# Design review: an antibody Fv against a YCII-related domain

The target is a bacterial YCII-related domain-containing protein, and the sequence shown may be one domain of it. The site spans helices, strands and loops, and the binder is an antibody Fv.

Target sequence: MPKYIAIGYGDQAGYDRTPQNIREAAHHHDASLKQRGVMMGIAETPIQVRNPNGSGVLTQTGPYLSSDLPIAGFSIMEAKDINEAIEFASKSPCAVAHGVIEIWPLKEQ

Starting Fv: VH: EVKLVESGGGLVQPGGSLSLSCAASGFTFSEYMMTWVRQPPGKALEWLALIESKYKGETTEYSASVKGRFTISRDNSQSILYLQMNALRAEDSATYYCTRSGIYRSFLAYWGQGTTLTVSS VL: DIQMTQSPASLSVSVGETVTITCRATKNVLGDLAWYQQKQGRSPQLLVYAANKLHDGVPSRFSGSGSGTQFSLRINSLQSEDFGNYYCQHYFEPPATFGGGTKLEIK

Folding the sequences together gives this model.
Amino acid sequence: MPKYIAIGYGDQAGYDRTPQNIREAAHHHDASLKQRGVMMGIAETPIQVRNPNGSGVLTQTGPYLSSDLPIAGFSIMEAKDINEAIEFASKSPCAVAHGVIEIWPLKEQ
Amino acid sequence: EVKLVESGGGLVQPGGSLSLSCAASGFTFSEYMMTWVRQPPGKALEWLALIESKYKGETTEYSASVKGRFTISRDNSQSILYLQMNALRAEDSATYYCTRSGIYRSFLAYWGQGTTLTVSS
Amino acid sequence: DIQMTQSPASLSVSVGETVTITCRATKNVLGDLAWYQQKQGRSPQLLVYAANKLHDGVPSRFSGSGSGTQFSLRINSLQSEDFGNYYCQHYFEPPATFGGGTKLEIK
């Protein structure tokens, strides 16, 4: 079954202006996916890592890809196709709370 | 407006017990991780315990200094955070603060006014 | 447990000066570092999160920097309302320990 990485972006302001009943439905949706074994995580502050030629590790705090909203979380889900993945993502907290879900299909070799 | 009001502090003898509470308003209490922090008079802040949101299973964590003696809990229907403190010692004398996280991050975004516990013989 | 070492323990300065407070962690905490201000007789208030992000309503004269194990809080053009105690805290993993604090006093 195809796998997808879902990266959530959101902030407090977007969450706060989202009606409570909509926020609650999104949390329930996440709980049901987790109960079905979807891997989910809260994304803390990212670190960029470089080690050119294996000659020394360089780090930089912050995301490599810039966005207006900070990363809030991620999941790794299985869906039969991209349309089902979009449906699952559309019900997540970041999608409904004035944030964004970014879906990355995984190639399985 | 987010508001956190601690109560239940007072004077207790060593070995005694006391329960603190924190009344929360202005936000949906069950959605947030909550943390207790204390500050002995004239000293630094000390992280004590957290309890996760309803949607993250309300799991708990404790500092080594209070684990086994203190119990953090929450009543989501009443929007109250609790700290049950047992086997109290003189070094537990402090102002105790109720705190709330951000929705996506664990830093302590809001603080109550604190309630003071004095443990003296 | 991750320990936070904060320096200096105290600092006596005049209004208008620029100050820097440092915080060191015993383990890499990435960017999960917050700074709090506590004025005399009051509760702490969040100033900075994610090492360098200002909390809403915090004046732009405050700035945070650093990553990994070393962090700084800088206050430019110090104002009279900035005197008090400052604490760093990591929130990388429980226990989310605080630094020992820095007392900022008027000279």

All structures and binding outcomes here are computational predictions, and none comes from an assay. Binder residues carry H: or L: for the heavy or light chain, and target residues have no prefix. Numbering is sequential along each chain.

In the starting model, CDR-H3 occupies the middle of the site, with H:I103 against Q12 and Y15, and H:Y104 against G10, D11, A72 and C94. CDR-H1 meets Q12, Y15 and R23, while CDR-H2 rests on H27 and I42. CDR-L1 lies along E44, T45 and I47. Each design is built on the running best, initially the starting Fv, and compared with it.

## The light chain edge at T45 and I47

Design 1 combines H:S106Y + L:L30V + L:A50V. The original leucine rests on I47, while the serine grazes E44 and the alanine grazes T45. According to the structural model, these replacements leave binding about the same, and they are not kept. H:Y106 reaches I42, L:V30 trades I47 for T45, and L:S67 settles against T61. Gains and losses may cancel.

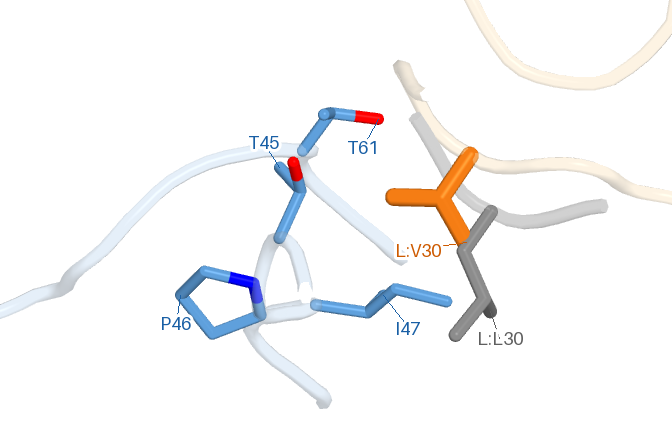
L:L30V is shown with the old side chain in gray, the new one in orange, and target T45, P46, I47 and T61 in blue. Each close-up shows one of several predicted models, with close polar atoms joined by dashes; a bond that most other predictions lack is treated as absent in the text.

Design 2 changes the same leucine on I47 with L:L30I alone. After this replacement, the predicted affinity is higher, making it the running best. Isoleucine touches both T45 and I47, H:S106 gains a backbone hydrogen bond with E44, and L:S67 packs against T61. Isoleucine branches near the backbone like valine but is longer, which probably lets it reach T45 without giving up I47.

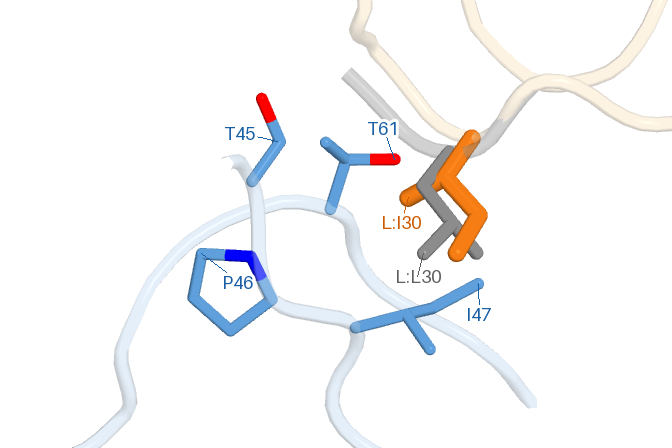
L:L30I is shown beside target T45, P46, I47 and T61.

## CDR-H1, CDR-L1 and the pocket between them

Design 3 makes H:Y32N, replacing a CDR-H1 tyrosine that hydrogen-bonds to Q12. The model suggests that the binder now binds far more loosely, and the tyrosine stays. The complex cannot be placed reliably, so no new contacts can be described. Asparagine can form hydrogen bonds but may be too short to make this one.

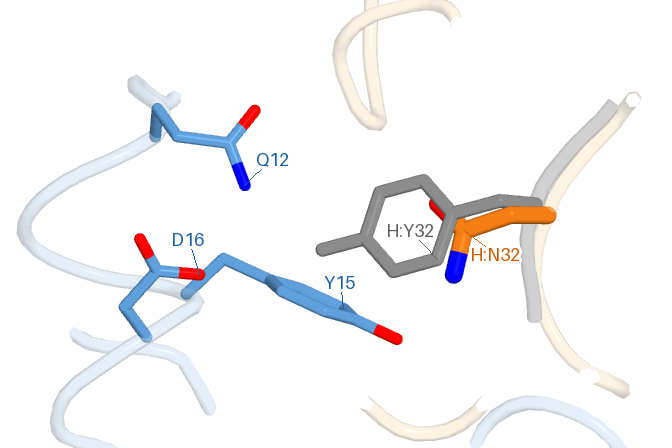
H:Y32N is shown near target Q12, Y15 and D16.

Design 4 introduces L:G31E at a CDR-L1 glycine that skims T45 and T61. The prediction is that this may render the binder far less potent at binding than the running best, so it is dropped. No dependable pose emerges. Glutamate may crowd a close approach, and it adds negative charge next to L:D32, which already sits near the acidic E44.

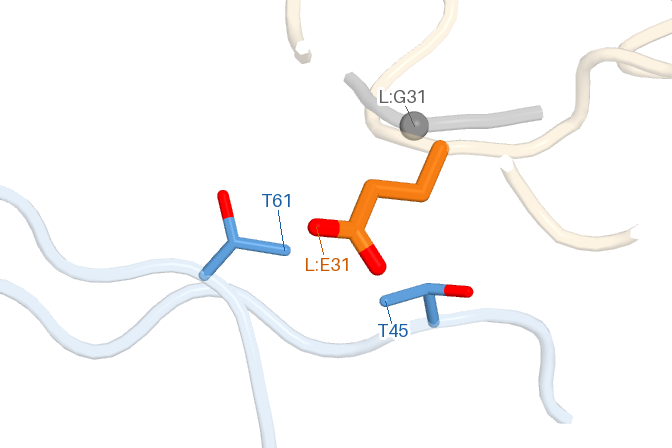
L:G31E is shown next to target T45 and T61.

Design 5 makes H:Y104I, where the tyrosine occupies a pocket formed by G10, D11, A72 and C94. Once isoleucine is introduced, the modelled interaction weakens sharply, and the running best stands. The binding arrangement becomes uncertain. A short, branched side chain probably cannot fill the space taken by a flat ring, even though it is hydrophobic.

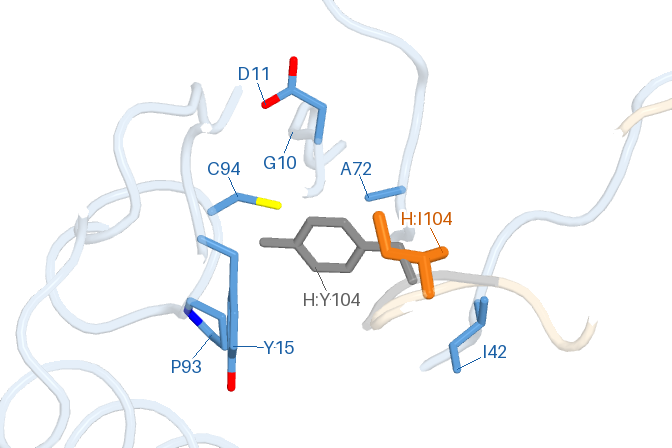
H:Y104I is shown among target G10, D11, Y15, I42, A72, P93 and C94.

Design 6 applies H:Y32A to the tyrosine bonded to Q12. Predicted binding after this replacement is much weaker, and it is discarded. Again, no trustworthy complex results. With both a polar and a nonpolar smaller residue faring badly, the position seems to depend on tyrosine's reach or on the support its ring gives nearby loops.

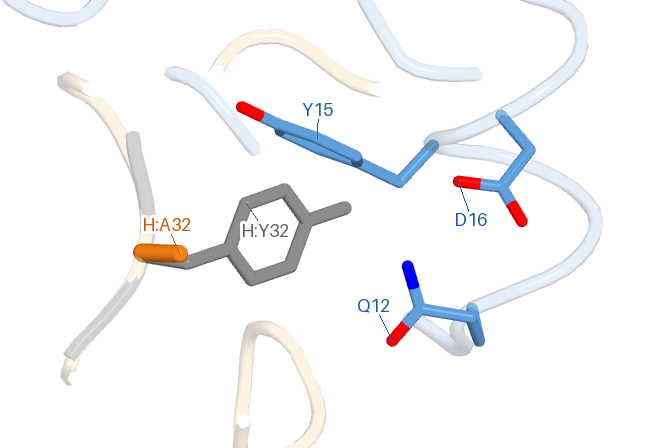
H:Y32A is shown with target Q12, Y15 and D16.

## CDR-H3 and its surroundings

Design 7 pairs H:G102Y + H:Y104W. The glycine only brushes Q12, and the tyrosine contacts G10, D11, A72 and C94. According to the structural model, the pair increases binding, and both replacements join the running best. H:Y102 lies against Q12, while H:W104 retains the pocket contacts and adds Y15, I42 and P93. The broader indole probably fills the pocket more completely, although either replacement could supply the gain.

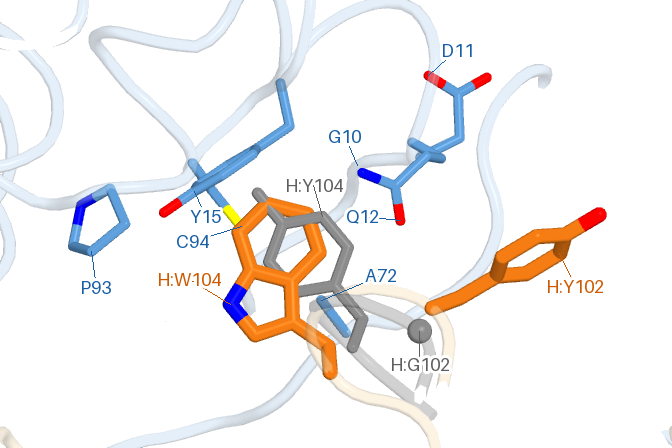
H:G102Y + H:Y104W is shown with target G10, D11, Q12, Y15, A72, P93 and C94.

Design 8 makes H:M33K at a CDR-H1 methionine with no stable target contact. After the replacement, the computed affinity is higher, and it is carried forward. Lysine makes no stable contact either, so the contacts do not explain the gain. A longer-range attraction to the site's acidic residues is one possibility.

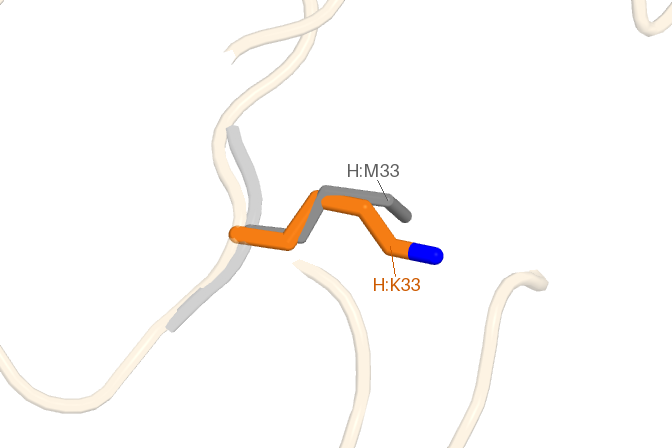
H:M33K is shown with no target residue close enough to draw.

Design 9 combines H:I103Q + H:W104L + L:Y91N. The isoleucine packs against Q12 and Y15 and has a backbone hydrogen bond with Q12, the tryptophan fills the pocket, and the CDR-L3 tyrosine leans on E44. After these replacements, the binder is expected to bind far more loosely, and none is retained. The model finds no convincing pose. Losing so much packing surface at once is a plausible cause, but the individual effects cannot be separated.

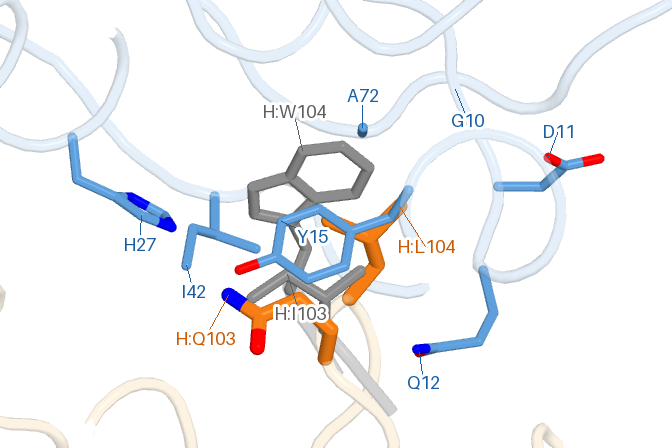
H:I103Q + H:W104L is shown near target G10, D11, Q12, Y15, H27, I42 and A72.

Design 10 makes H:Y102G + L:A50K. The tyrosine rests on Q12, while the CDR-L2 alanine has no consistent partner. In the model, this pair renders the binder less potent at binding, so the running best is unchanged. Glycine retains only a glancing contact with Q12, and lysine just grazes T45 and P70. The result fits a useful role for H:Y102, though the lysine may carry its own cost.

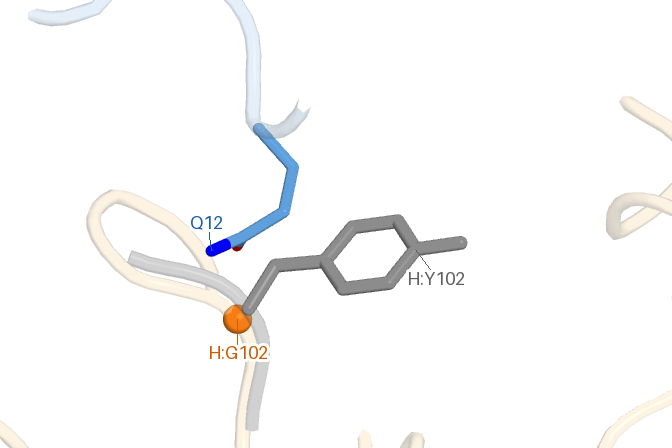
H:Y102G is shown beside target Q12.

Design 11 introduces H:S101T at a CDR-H3 serine that makes no lasting target contact. Once threonine is in place, the predicted interaction persists essentially unaltered, and the running best keeps serine. Threonine also lacks a partner. Elsewhere, H:R105 gains a salt bridge with E44, and H:E31 is no longer close to the like-charged E24. These shifts look favorable but evidently count for little here.

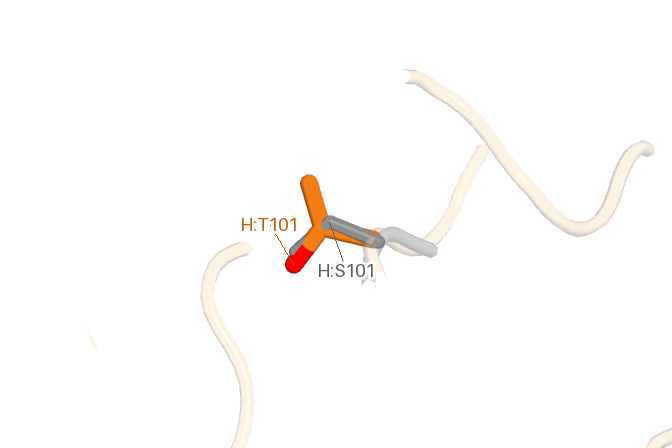
H:S101T is shown without target residues, as none lies near enough.

## The central pocket and the E44 loop

Design 12 pairs H:W104M + L:Y91N, replacing the pocket tryptophan and the tyrosine against E44. Computed binding after these replacements is much weaker, and both are dropped. Methionine touches G10, D11 and A72 but misses Y15, I42, P93 and C94, while asparagine loses E44. Hydrogen bonds from H:R105 to I71 and from H:S106 to E44 disappear, as does the packing of H:E31 on R23. Removing both rings appears to loosen the seating of CDR-H3.

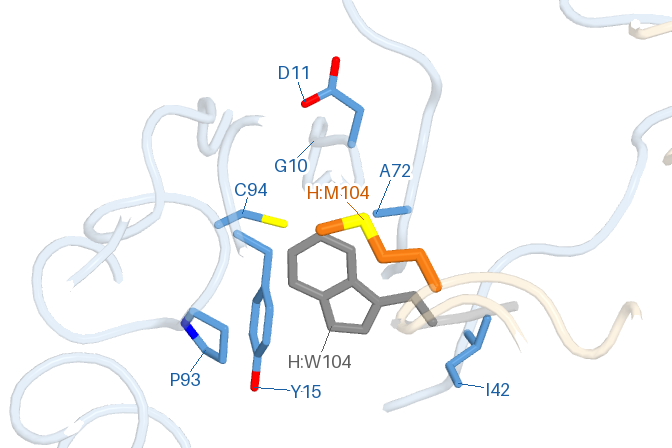
H:W104M is shown among target G10, D11, Y15, I42, A72, P93 and C94.

Design 13 combines H:I103V + H:W104Y + L:D32N. The isoleucine contacts Q12 and Y15, the tryptophan spans the pocket, and the aspartate hydrogen-bonds to the backbone and side chain of T45 while lying near E44. Afterward, the predicted affinity is lower, and the set is not kept.

Valine preserves the isoleucine's contacts, but tyrosine reaches only G10, A72 and C94. Asparagine removes the charge repulsion yet holds only the backbone of T45, and L:I30 slips off that residue. These losses seem to outweigh a new hydrogen bond from H:R100 to Q12 and a salt bridge from H:R105 to E44.

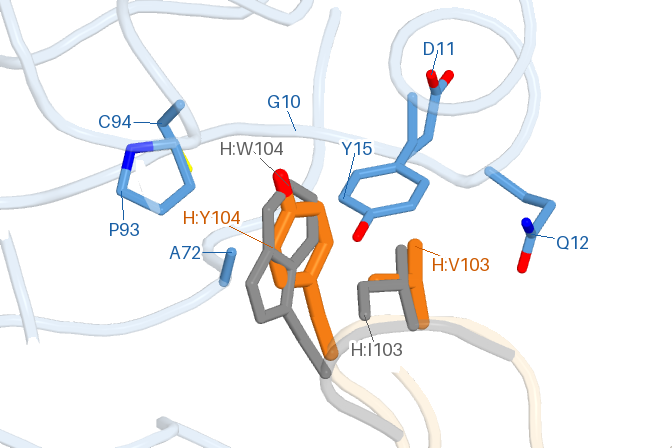
H:I103V + H:W104Y is shown with target G10, D11, Q12, Y15, A72, P93 and C94.

Design 14 makes H:W104Y + L:I30L + L:D32N, changing the pocket tryptophan, the isoleucine on T45 and I47, and the aspartate bonded to T45. By the model's estimate, the binder likely binds more loosely, and the running best stands. Tyrosine contacts just G10 and A72, leucine keeps only I47, and asparagine bonds only to the T45 backbone. Thinner contact at both the pocket and T45 is the probable cause.

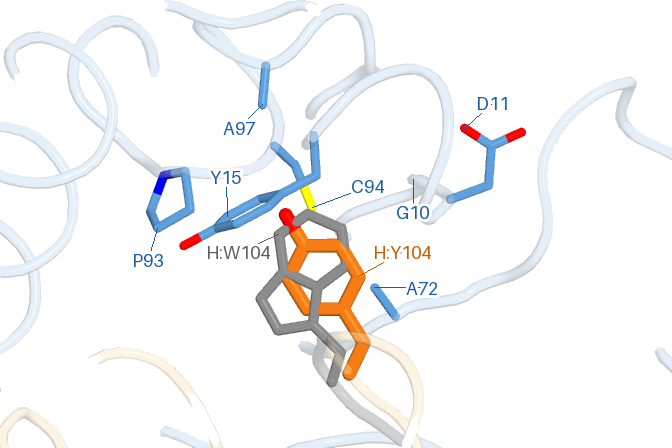
H:W104Y is shown near target G10, D11, Y15, A72, P93, C94 and A97.

Design 15 makes H:W104H alone, where the indole touches G10, D11, Y15, I42, A72, P93 and C94. This replacement is predicted to leave the binder far less potent at binding than the running best, so tryptophan stays. Histidine holds only I42. H:S106 loses its backbone hydrogen bond with E44, although H:E31 is relieved of its closeness to E24. Aromatic character alone seems insufficient when the ring is smaller and more polar.

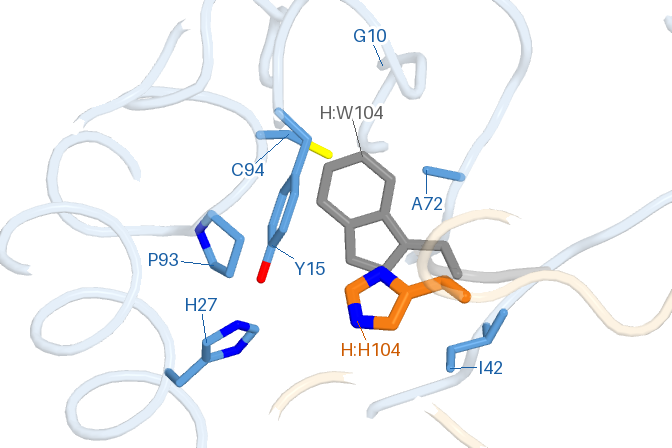
H:W104H is shown with target G10, Y15, H27, I42, A72, P93 and C94.

## From CDR-H2 across to the light chain

Design 16 combines H:K56D + H:S101T + L:H55K. The CDR-H2 lysine lightly touches I42, and the other two residues have no regular target contact. Once these replacements are introduced, the modelled interaction strengthens, and all three enter the running best.

H:D56 forms a salt bridge with K34, while H:T101 and L:K55 remain without partners. H:R105 bridges to E44, and H:E31 loses both its packing on R23 and its closeness to E24. Placing an acid opposite K34 is the likeliest explanation, since H:S101T alone makes little difference in design 11, but the effect of H:K56D is not isolated.

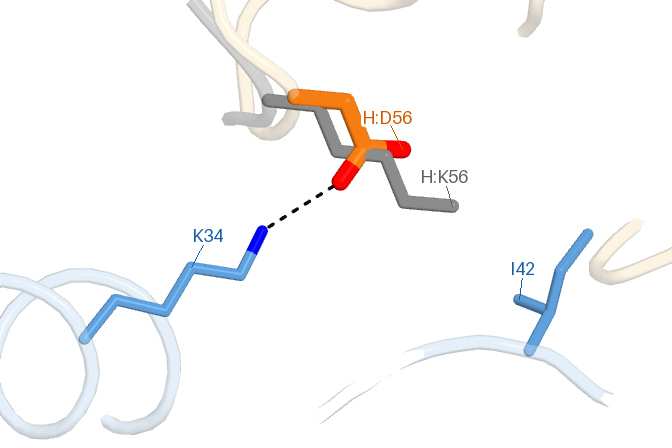
H:K56D is shown beside target K34 and I42.

Design 17 makes H:I103V + L:G31T + L:Y91F. The isoleucine contacts Q12 and Y15, the glycine skims T45 and T61, and the tyrosine rests on E44. Predicted binding after these replacements is much weaker, and none is adopted.

Valine keeps the existing contacts and threonine packs against T61, but phenylalanine does not engage E44. That glutamate also loses its salt bridge with H:R105 and its backbone hydrogen bond with H:S106, and H:W104 loses I42. The missing hydroxyl or the extra bulk in CDR-L1 may disturb the fit around E44.

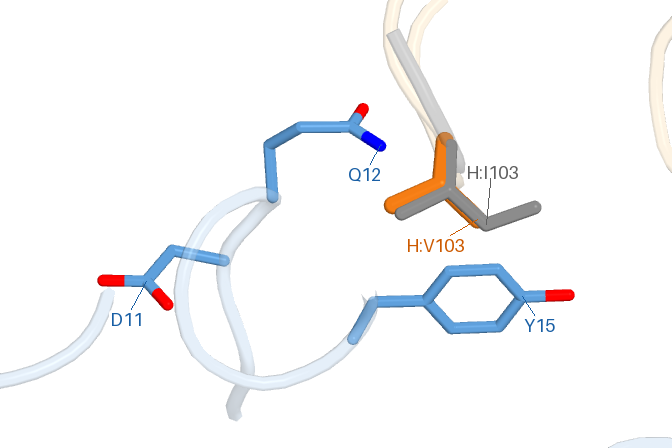
H:I103V is shown next to target D11, Q12 and Y15.

Design 18 applies H:W104Y + L:I30L + L:D32N to the updated running best. The tryptophan fills the pocket, the isoleucine covers T45 and I47, and the aspartate bonds to T45 while packing against E44. According to the structural model, the set greatly decreases binding, and it is discarded.

Tyrosine retains G10, A72 and C94, and leucine retains I47. Asparagine now only brushes E44 and T45, and L:S67 no longer packs against T61. This wider loss of light chain contact may explain why the drop exceeds that of design 14.

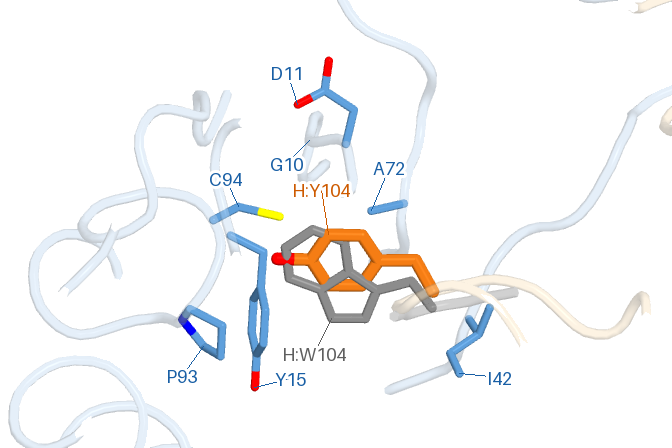
H:W104Y is shown among target G10, D11, Y15, I42, A72, P93 and C94.

## The whole interface

The overall best is design 16, carrying H:M33K + H:K56D + H:S101T + H:G102Y + H:Y104W + L:L30I + L:H55K. It is predicted to bind far better than the starting Fv, and its interface is modelled with confidence.

Final Fv: VH: EVKLVESGGGLVQPGGSLSLSCAASGFTFSEYKMTWVRQPPGKALEWLALIESKYDGETTEYSASVKGRFTISRDNSQSILYLQMNALRAEDSATYYCTRTYIWRSFLAYWGQGTTLTVSS VL: DIQMTQSPASLSVSVGETVTITCRATKNVIGDLAWYQQKQGRSPQLLVYAANKLKDGVPSRFSGSGSGTQFSLRINSLQSEDFGNYYCQHYFEPPATFGGGTKLEIK

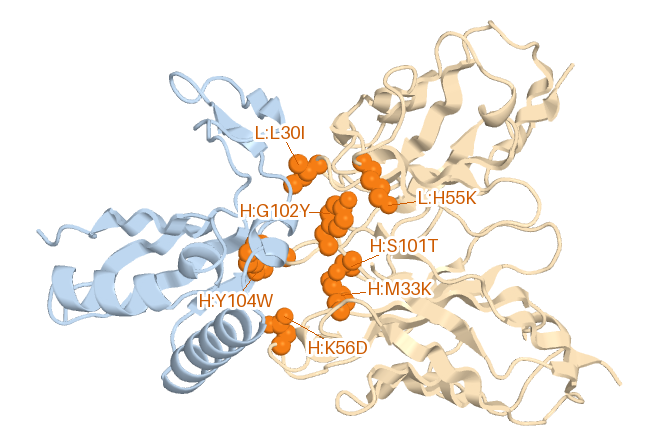
The whole complex is shown with the target in pale blue, the binder in pale orange, and side chains that differ from the start as orange spheres.

The predictions favor a large aromatic side chain in the central pocket, best supplied by H:W104. Every design that shrinks this residue has weaker predicted binding. Beside it, they favor H:Y32, H:Y102 and H:I103 gathered around Q12, with H:T28 and H:E31 continuing to hold R23.

Along the other side, the preferred model has L:I30 spanning T45 and I47, a small L:G31, and L:D32 hydrogen-bonded to T45. H:R105, H:S106 and L:Y91 surround E44 with charge, hydrogen bonds and packing. The predictions also favor H:K33, for reasons the contacts leave open, and the combination that sets the acidic H:D56 opposite K34.

They argue against shortening H:Y32 or placing an aliphatic residue or histidine in the pocket. They also discourage enlarging L:G31, replacing L:Y91 or neutralizing L:D32 despite its acidic neighbor, although the last two cautions rest only on combined replacements.